Target, dodecin: MHVKVIELVGSSSSNWKDAVQAAVTEASKEIPNISGVEVLNLTANVKNGKITEFKANVKIAYTDHPADI
Starting antibody, heavy chain then light chain, each numbered straight through from its first residue: VH: EVQLVESGAEVKKPGASVKVSCKASGYIFRFSAMHWVRQAPGQRLEWMGWINNYDGDTKYSQKFQDRVTITRDTSASTAYMELSSLRSEDTAIYYCARELLIFSVSGSPSIDGRLDYWGQGTLVTVSS VL: QSALTQPASVSGSPGQSITISCTGTSSDIGGYNSVSWFQQHPGKAPKLMLYDVSVRASGVSSRFSGSKSGNTASLTISGLQAEDEADYYCSSLTTDDKVVFGGGTKLTVL
Every structure here, and every verdict on binding, is computed by a model and not measured in a lab.

Round 1 starts from this antibody, the first running best. Assume heavy L101W and heavy R114G, both in CDR-H3, were introduced. Is binding to the target predicted to drop?

Result: Yes, it is predicted to drop sharply, and the running best stays. Before the change, heavy L101 only grazes target V9, while heavy R114 forms a salt bridge with target E7. Afterwards the model cannot place either new residue with confidence. Glycine has no side chain to offer E7, and tryptophan is much bulkier than leucine; either could contribute, and the pair cannot be separated.

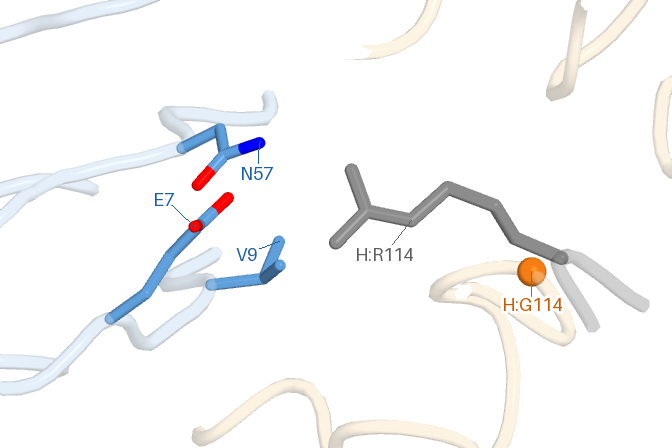
Heavy R114G beside target residues E7, V9 and N57, with the old side chain in gray, the new one in orange and the target in blue. Here and below, any dashes link polar atoms that lie close in one sampled model; some don't hold up in repeat predictions, and the text doesn't count them.

Round 2 pairs heavy D112N in CDR-H3 with light N33T in CDR-L1. Could these mutations weaken the interaction with the target?

Result: Unlikely; predicted binding stays about the same, and the running best is kept. Heavy D112 has a salt bridge to target K55, and N112 replaces it with a hydrogen bond. Light N33 lies lightly against A44, N45 and V46, and T33 makes a hydrogen bond to N45. Heavy F103 loses its packing on L8. A likely reading is that a polar, uncharged side chain can still satisfy K55 well enough.

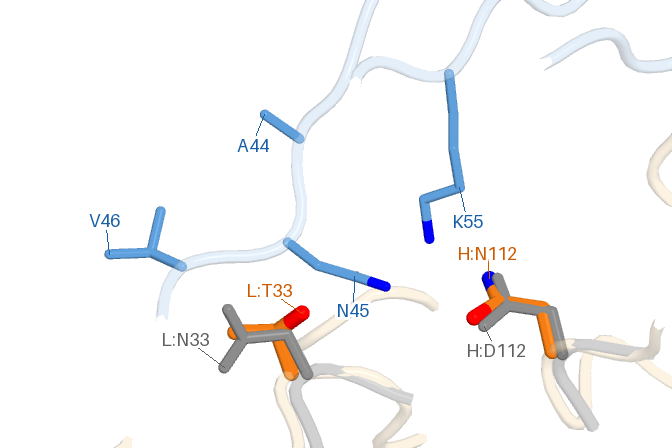
Light N33T and heavy D112N near target residues A44, N45, V46 and K55.

Round 3 makes two CDR-H3 mutations, heavy L101V and heavy S104W. Tell me whether they affect how the binder binds the target.

Result: They seem to: binding is predicted to weaken, so neither is kept. V101 touches V9 as lightly as L101 did. S104 has only slight contact with S11 and A22, whereas W104 packs against S11, S12 and E53. More contact therefore comes with a worse prediction. Perhaps so large a side chain fits poorly where a small serine sat, though the contacts alone do not show it.

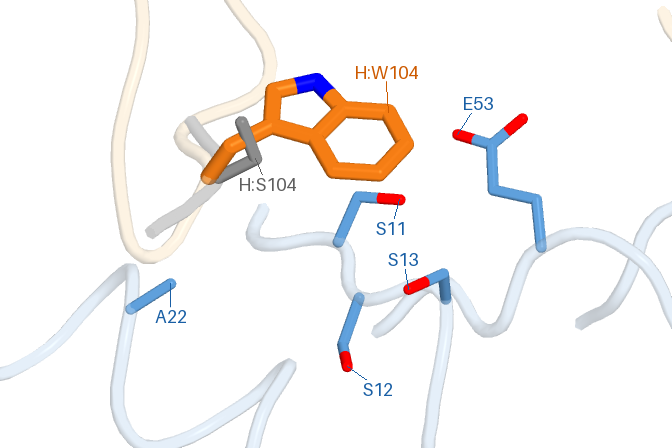
Heavy S104W near target residues S11, S12, S13, A22 and E53.

Round 4 tries heavy R114N in CDR-H3 with light Y51N in the framework. Would you expect them to loosen this binder's hold on the target?

Result: No, the hold is predicted to be about unchanged, and the running best stands. R114 gives up its salt bridge with E7, and light Y51 gives up its hydrogen bond to N41; neither asparagine makes a steady contact. Heavy F103 also loses its packing on L8. The inference is that these two polar contacts add little to the predicted hold here.

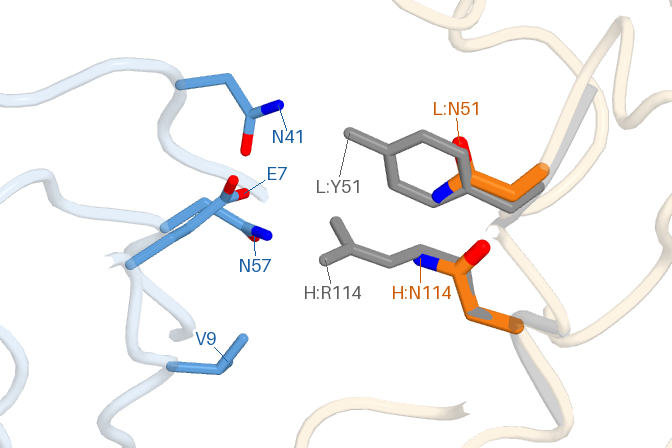
Heavy R114N and light Y51N near target residues E7, V9, N41 and N57.

Round 5 combines heavy F103Y in CDR-H3 with light N33I in CDR-L1. Assume both were introduced. Is binding to the target predicted to drop?

Result: Yes, predicted to drop, and the running best stays. Y103 keeps everything F103 had: packing on L8 and E26, and backbone-to-backbone hydrogen bonds with V9 and S11. Light I33 now packs on N45, and heavy I28 gains I31, but heavy Y54 loses its hydrogen bond to E26 and its packing there. That loss may matter, though the cause could lie with either mutation.

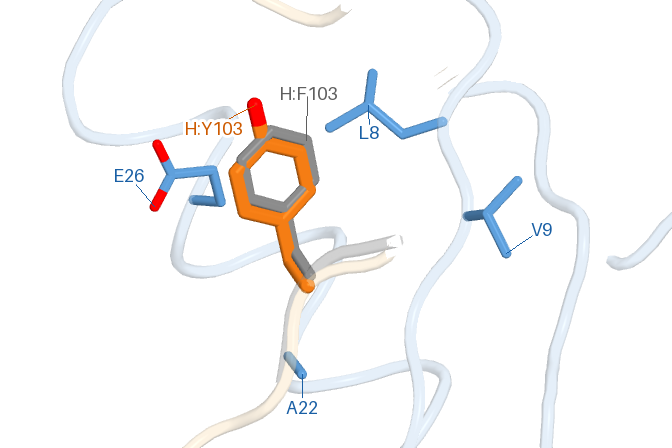
Heavy F103Y near target residues L8, V9, A22 and E26.

Round 6 changes heavy F31L in CDR-H1 and heavy L100Q in CDR-H3. Could these mutations weaken the interaction with the target?

Result: Yes, they likely weaken it in the model's view, and the running best is unchanged. F31 packs on I6, L8, A27 and E30; the smaller L31 keeps only L8 and E30. L100 packs on E7 and V9; Q100 stays on E7, adding a side-chain hydrogen bond to its backbone, but leaves V9. A plausible reason is the loss of greasy contact on both sides, with no way to say which counts more.

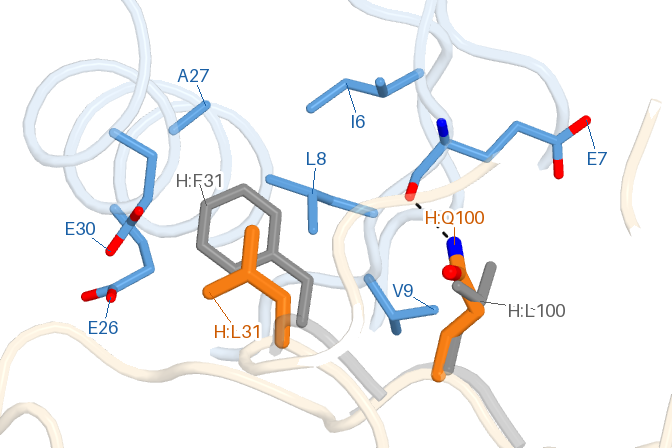
Heavy F31L and heavy L100Q near target residues I6, E7, L8, V9, E26, A27 and E30.

Round 7 brings in heavy Y54R in CDR-H2 and light T95D in CDR-L3. Tell me whether they affect how the binder binds the target.

Result: They seem to: binding is predicted to improve, and both mutations carry forward into a new running best. Heavy Y54 packs on E26 and hydrogen-bonds to it; R54 forms salt bridges with both E26 and E30. Light residue 95 has no steady target contact before or after. Heavy I28 shifts from I6 to I31. Positive charge facing two glutamates is the likely gain, although T95D was never tested apart.

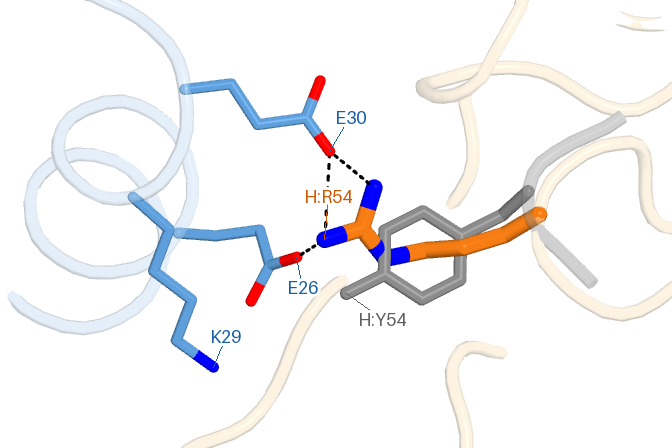
Heavy Y54R near target residues E26, K29 and E30.

Round 8 works on that new running best with heavy I102M and heavy R114K, both in CDR-H3. Would you expect them to loosen this binder's hold on the target?

Result: No, the hold is predicted to stay about the same, and neither mutation is kept. I102 packs on V9 and S11; M102 keeps V9 and exchanges S11 for K55. K114 preserves the salt bridge with E7 but drops R114's hydrogen bond to N57. Like for like, greasy for greasy and positive for positive, is probably why little changes.

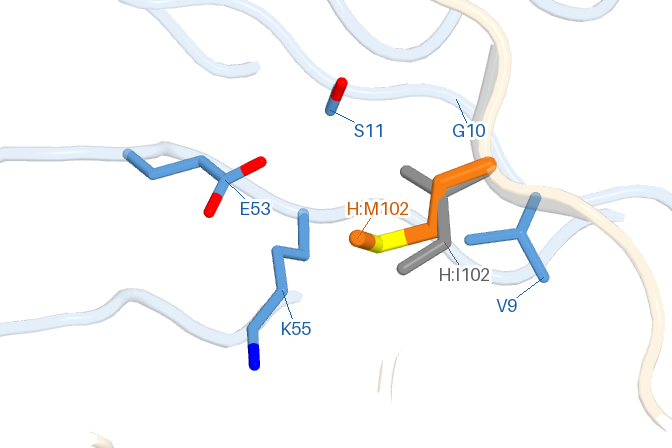
Heavy I102M near target residues V9, G10, S11, E53 and K55.

Round 9 joins heavy L100I in CDR-H3 to light V55R in CDR-L2. Assume both were introduced. Is binding to the target predicted to drop?

Result: Yes, predicted to drop, so the running best remains. I100 still packs on E7 but moves from V9 to L8. Light V55 only skims N41 and T43, while R55 packs on both. Heavy I28 gains I6 as well. On paper little is lost, so the contacts do not account for the decline.

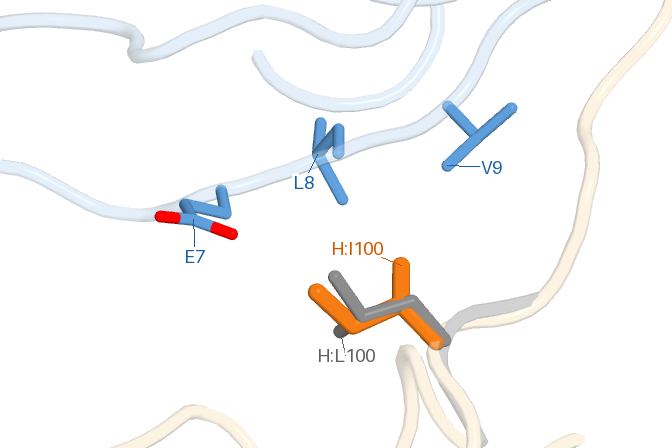
Heavy L100I near target residues E7, L8 and V9.

Round 10 makes heavy I102V and heavy V105D, both in CDR-H3. Could these mutations weaken the interaction with the target?

Result: Unlikely; they should strengthen it, by the prediction, and both carry forward as the new running best. V102 keeps V9 but lets go of S11. V105 barely reaches S11 and A22, whereas D105 packs on S12, hydrogen-bonds to it, and forms a backbone-to-backbone hydrogen bond with S11. It also sits near D18, a like charge that should be a mild cost. Heavy I28 returns from I31 to I6. A polar side chain beside serines is the likelier source of the gain, but the two mutations arrived together.

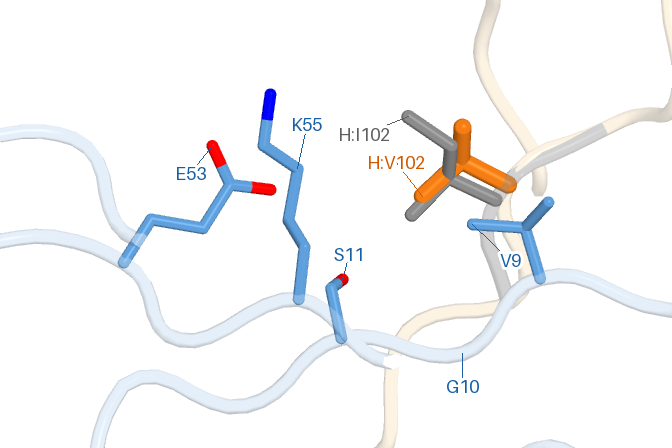
Heavy I102V near target residues V9, G10, S11, E53 and K55.

Round 11 places heavy F103Y and heavy G107S, again in CDR-H3, on the updated running best. Tell me whether they affect how the binder binds the target.

Result: They seem to: binding is predicted to weaken, and the running best holds. Y103 again reproduces F103's contacts with L8, E26, V9 and S11, and residue 107 has no steady target contact in either form. The contact list offers no explanation. One possibility is that tyrosine's extra hydroxyl is unwelcome in a spot that suits plain phenylalanine.

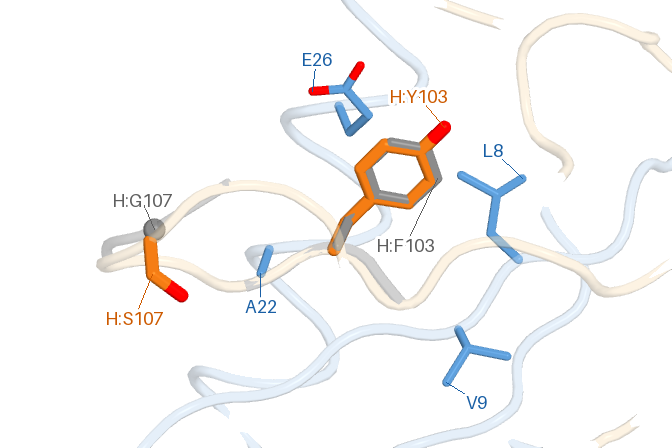
Heavy F103Y and heavy G107S near target residues L8, V9, A22 and E26.

Round 12 tests heavy L100F with heavy D105N, both in CDR-H3. Would you expect them to loosen this binder's hold on the target?

Result: Yes, it is predicted to loosen greatly, and neither is kept. F100 packs on E7 but loses V9. N105 loses the hydrogen bonds and packing that D105 had with S11 and S12, leaving faint contact with S11 and A22. Light N33 gains hydrogen bonds, from its side chain to the backbone of A44 and from its own backbone to N45, without rescuing the prediction. The lost serine contacts are a reasonable suspect, as is the bulkier residue 100.

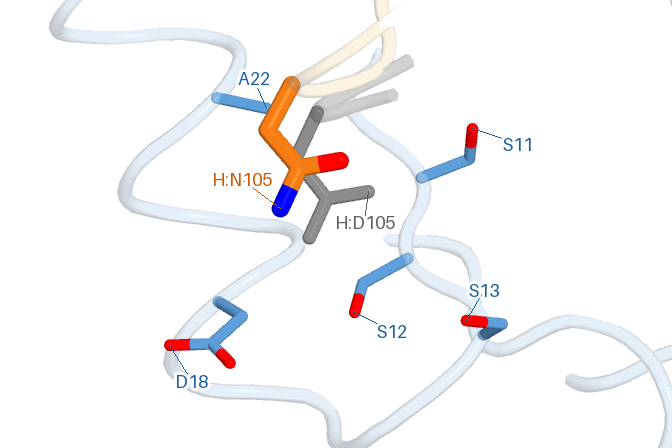
Heavy D105N near target residues S11, S12, S13, D18 and A22.

Round 13 pairs heavy L100I with heavy L101F, neighbors in CDR-H3. Assume both were introduced. Is binding to the target predicted to drop?

Result: No, predicted to stay about level, and the running best is retained. I100 swaps E7 and V9 for L8, and F101 grazes V9 just as L101 did. Heavy I28 gains I31, while heavy R54 loses its salt bridge with E30. The likely reason for the small effect is that one greasy contact replaces another.

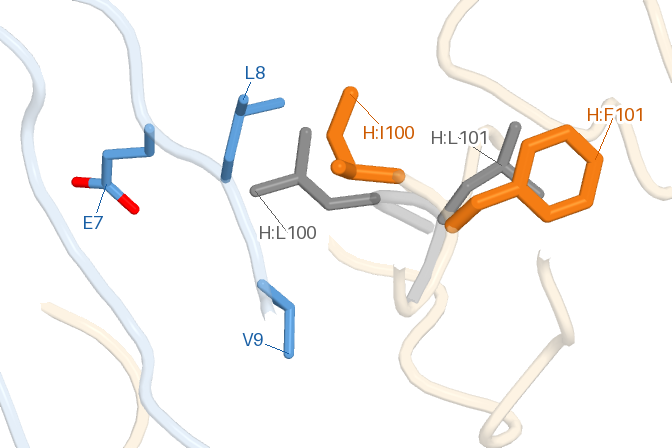
Heavy L100I and heavy L101F near target residues E7, L8 and V9.

Round 14 introduces heavy F31K in CDR-H1 and heavy S110Y in CDR-H3. Could these mutations weaken the interaction with the target?

Result: Unlikely; the prediction is that they strengthen it, and both join the running best. F31 packs on I6, L8 and E30. K31 gives up the two greasy residues for salt bridges with E26 and E30, packing on E26 and a side-chain hydrogen bond to its backbone. S110 has no steady contact, while Y110 hydrogen-bonds to S11 and E53. Heavy R54 loses E30 and now lies near K29, a like charge. Added positive charge by the glutamates and new polar contacts from Y110 both fit the gain, and neither is isolated.

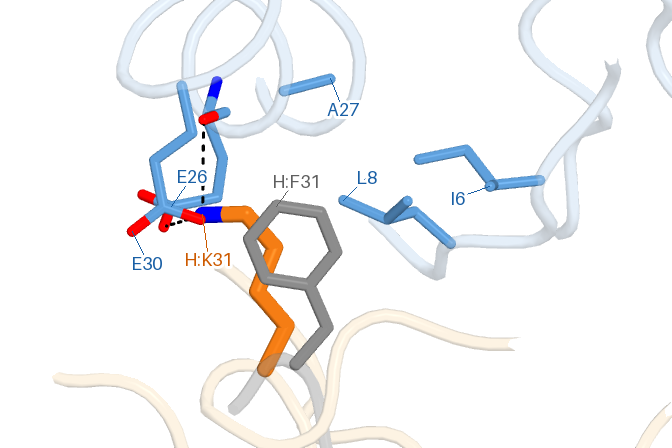
Heavy F31K near target residues I6, L8, E26, A27 and E30.

Round 15 puts two phenylalanines into CDR-H3 of this latest running best: heavy L100F and heavy V102F. Tell me whether they affect how the binder binds the target.

Result: They seem to: binding is predicted to weaken greatly, and the running best stays. F100 still packs on E7 and V9, and F102 keeps V9 while adding K55. Light D52 gains packing on T43, but heavy F103 loses L8. Crowding from two larger side chains is a fair inference, since the direct contacts are not lost.

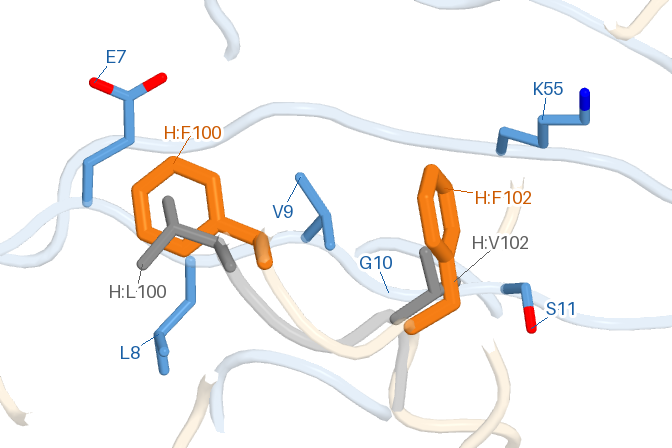
Heavy V102F and heavy L100F near target residues E7, L8, V9, G10, S11 and K55.

Round 16 combines heavy L100V in CDR-H3 with light Y51L in the framework. Would you expect them to loosen this binder's hold on the target?

Result: No, the hold is predicted to be about unchanged, and the running best stands. V100 trades E7 and V9 for L8. Light L51 loses the hydrogen bond to N41 and only brushes it. Several heavy-chain contacts fall away (I28 with I6, F103 with L8, R114 with N57), while others appear (K31 with L8, D112 packing on K55), as does a light N33 side-chain hydrogen bond to the backbone of A44. These losses and gains may roughly cancel.

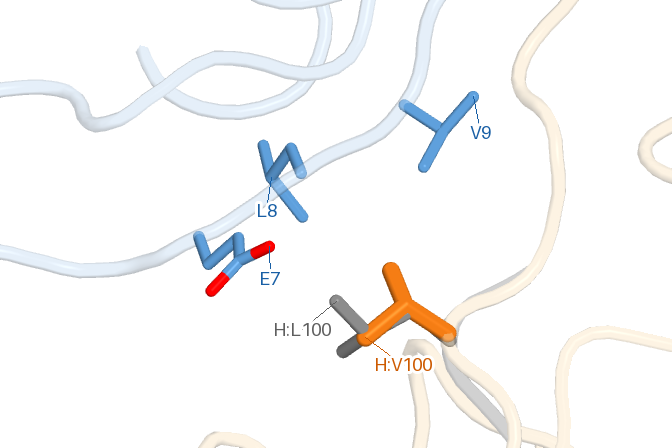
Heavy L100V near target residues E7, L8 and V9.

Round 17 sets heavy F103Y beside light V55T in CDR-L2. Assume both were introduced. Is binding to the target predicted to drop?

Result: Yes, predicted to drop, and neither mutation is kept. Y103 matches F103 contact for contact, and light T55 skims N41 and T43 as V55 did. Heavy K31 gains packing on E30 and heavy R114 a salt bridge with E7, but heavy R54 loses its salt bridge with E26. That lost charge pair may contribute; the mutated positions themselves show no reason.

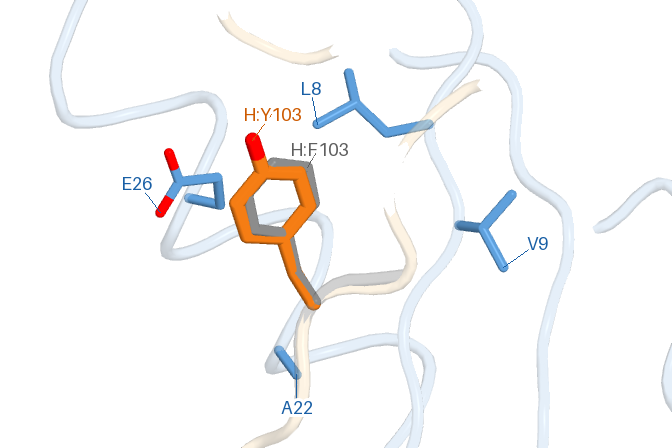
Heavy F103Y near target residues L8, V9, A22 and E26.

Round 18 makes heavy D105N and heavy R114S, both in CDR-H3. Could these mutations weaken the interaction with the target?

Result: Yes, they likely weaken it greatly, by the prediction, and the running best is unchanged. N105 again loses D105's bonds to S11 and S12, keeping faint contact with S11 and A22. S114 loses R114's hydrogen bond to N57. Heavy I28 drops I6, R54 drops E26 and F103 drops L8, while heavy Y110 gains packing on E53 and light V55 on N41. Losing the aspartate's hold on the serines is the likelier cause, because residue 114 loses its contacts in round 4 at little predicted cost.

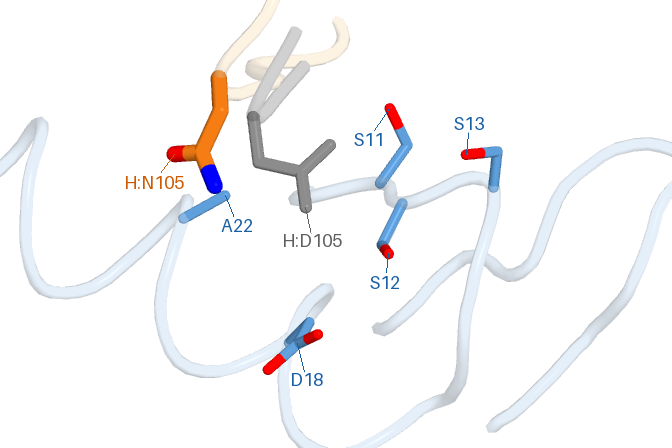
Heavy D105N near target residues S11, S12, S13, D18 and A22.

The overall best is therefore the antibody from round 14, carrying heavy F31K, Y54R, I102V, V105D and S110Y with light T95D. It is predicted to bind far better than the starting antibody: VH: EVQLVESGAEVKKPGASVKVSCKASGYIFRKSAMHWVRQAPGQRLEWMGWINNRDGDTKYSQKFQDRVTITRDTSASTAYMELSSLRSEDTAIYYCARELLVFSDSGSPYIDGRLDYWGQGTLVTVSS VL: QSALTQPASVSGSPGQSITISCTGTSSDIGGYNSVSWFQQHPGKAPKLMLYDVSVRASGVSSRFSGSKSGNTASLTISGLQAEDEADYYCSSLTDDDKVVFGGGTKLTVL

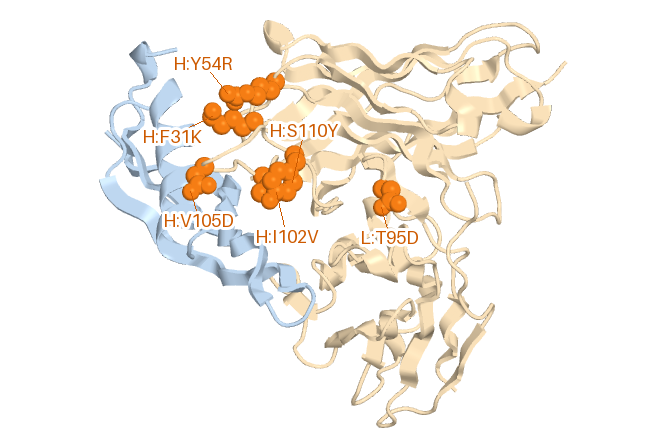
The whole complex, with dodecin in pale blue, the antibody in pale orange and the side chains that differ from the start as orange spheres.

What does this target want from a binder? The predictions favor positive side chains on the heavy chain facing the helix glutamates E26 and E30: arginine at 54 and lysine at 31, each found in an improving pair. At heavy 105 they favor aspartate beside S11 and S12; both returns to asparagine come with large predicted losses, though always with a partner mutation. Tyrosine at heavy 110 adds polar contact with S11 and E53, but is tested only alongside F31K.

The middle of CDR-H3 needs greasy side chains of modest size against L8 and V9. At heavy 100, leucine serves well, valine and isoleucine can hold level, and both trials of phenylalanine go badly. At heavy 102, valine, isoleucine and methionine are all tolerated, while phenylalanine appears only in a poor pair. Heavy 103 should stay phenylalanine: tyrosine does worse with three different partners, even though its contacts look the same.

Other positions are more forgiving. Heavy 112 can apparently meet K55 as aspartate or asparagine, heavy 114 tolerates lysine or asparagine, and light Y51 seems replaceable. The things to avoid are bulk in the tight parts of CDR-H3, such as tryptophan at heavy 104, and trust in contact counts alone, since several mutations that keep or add contacts are still predicted to bind worse.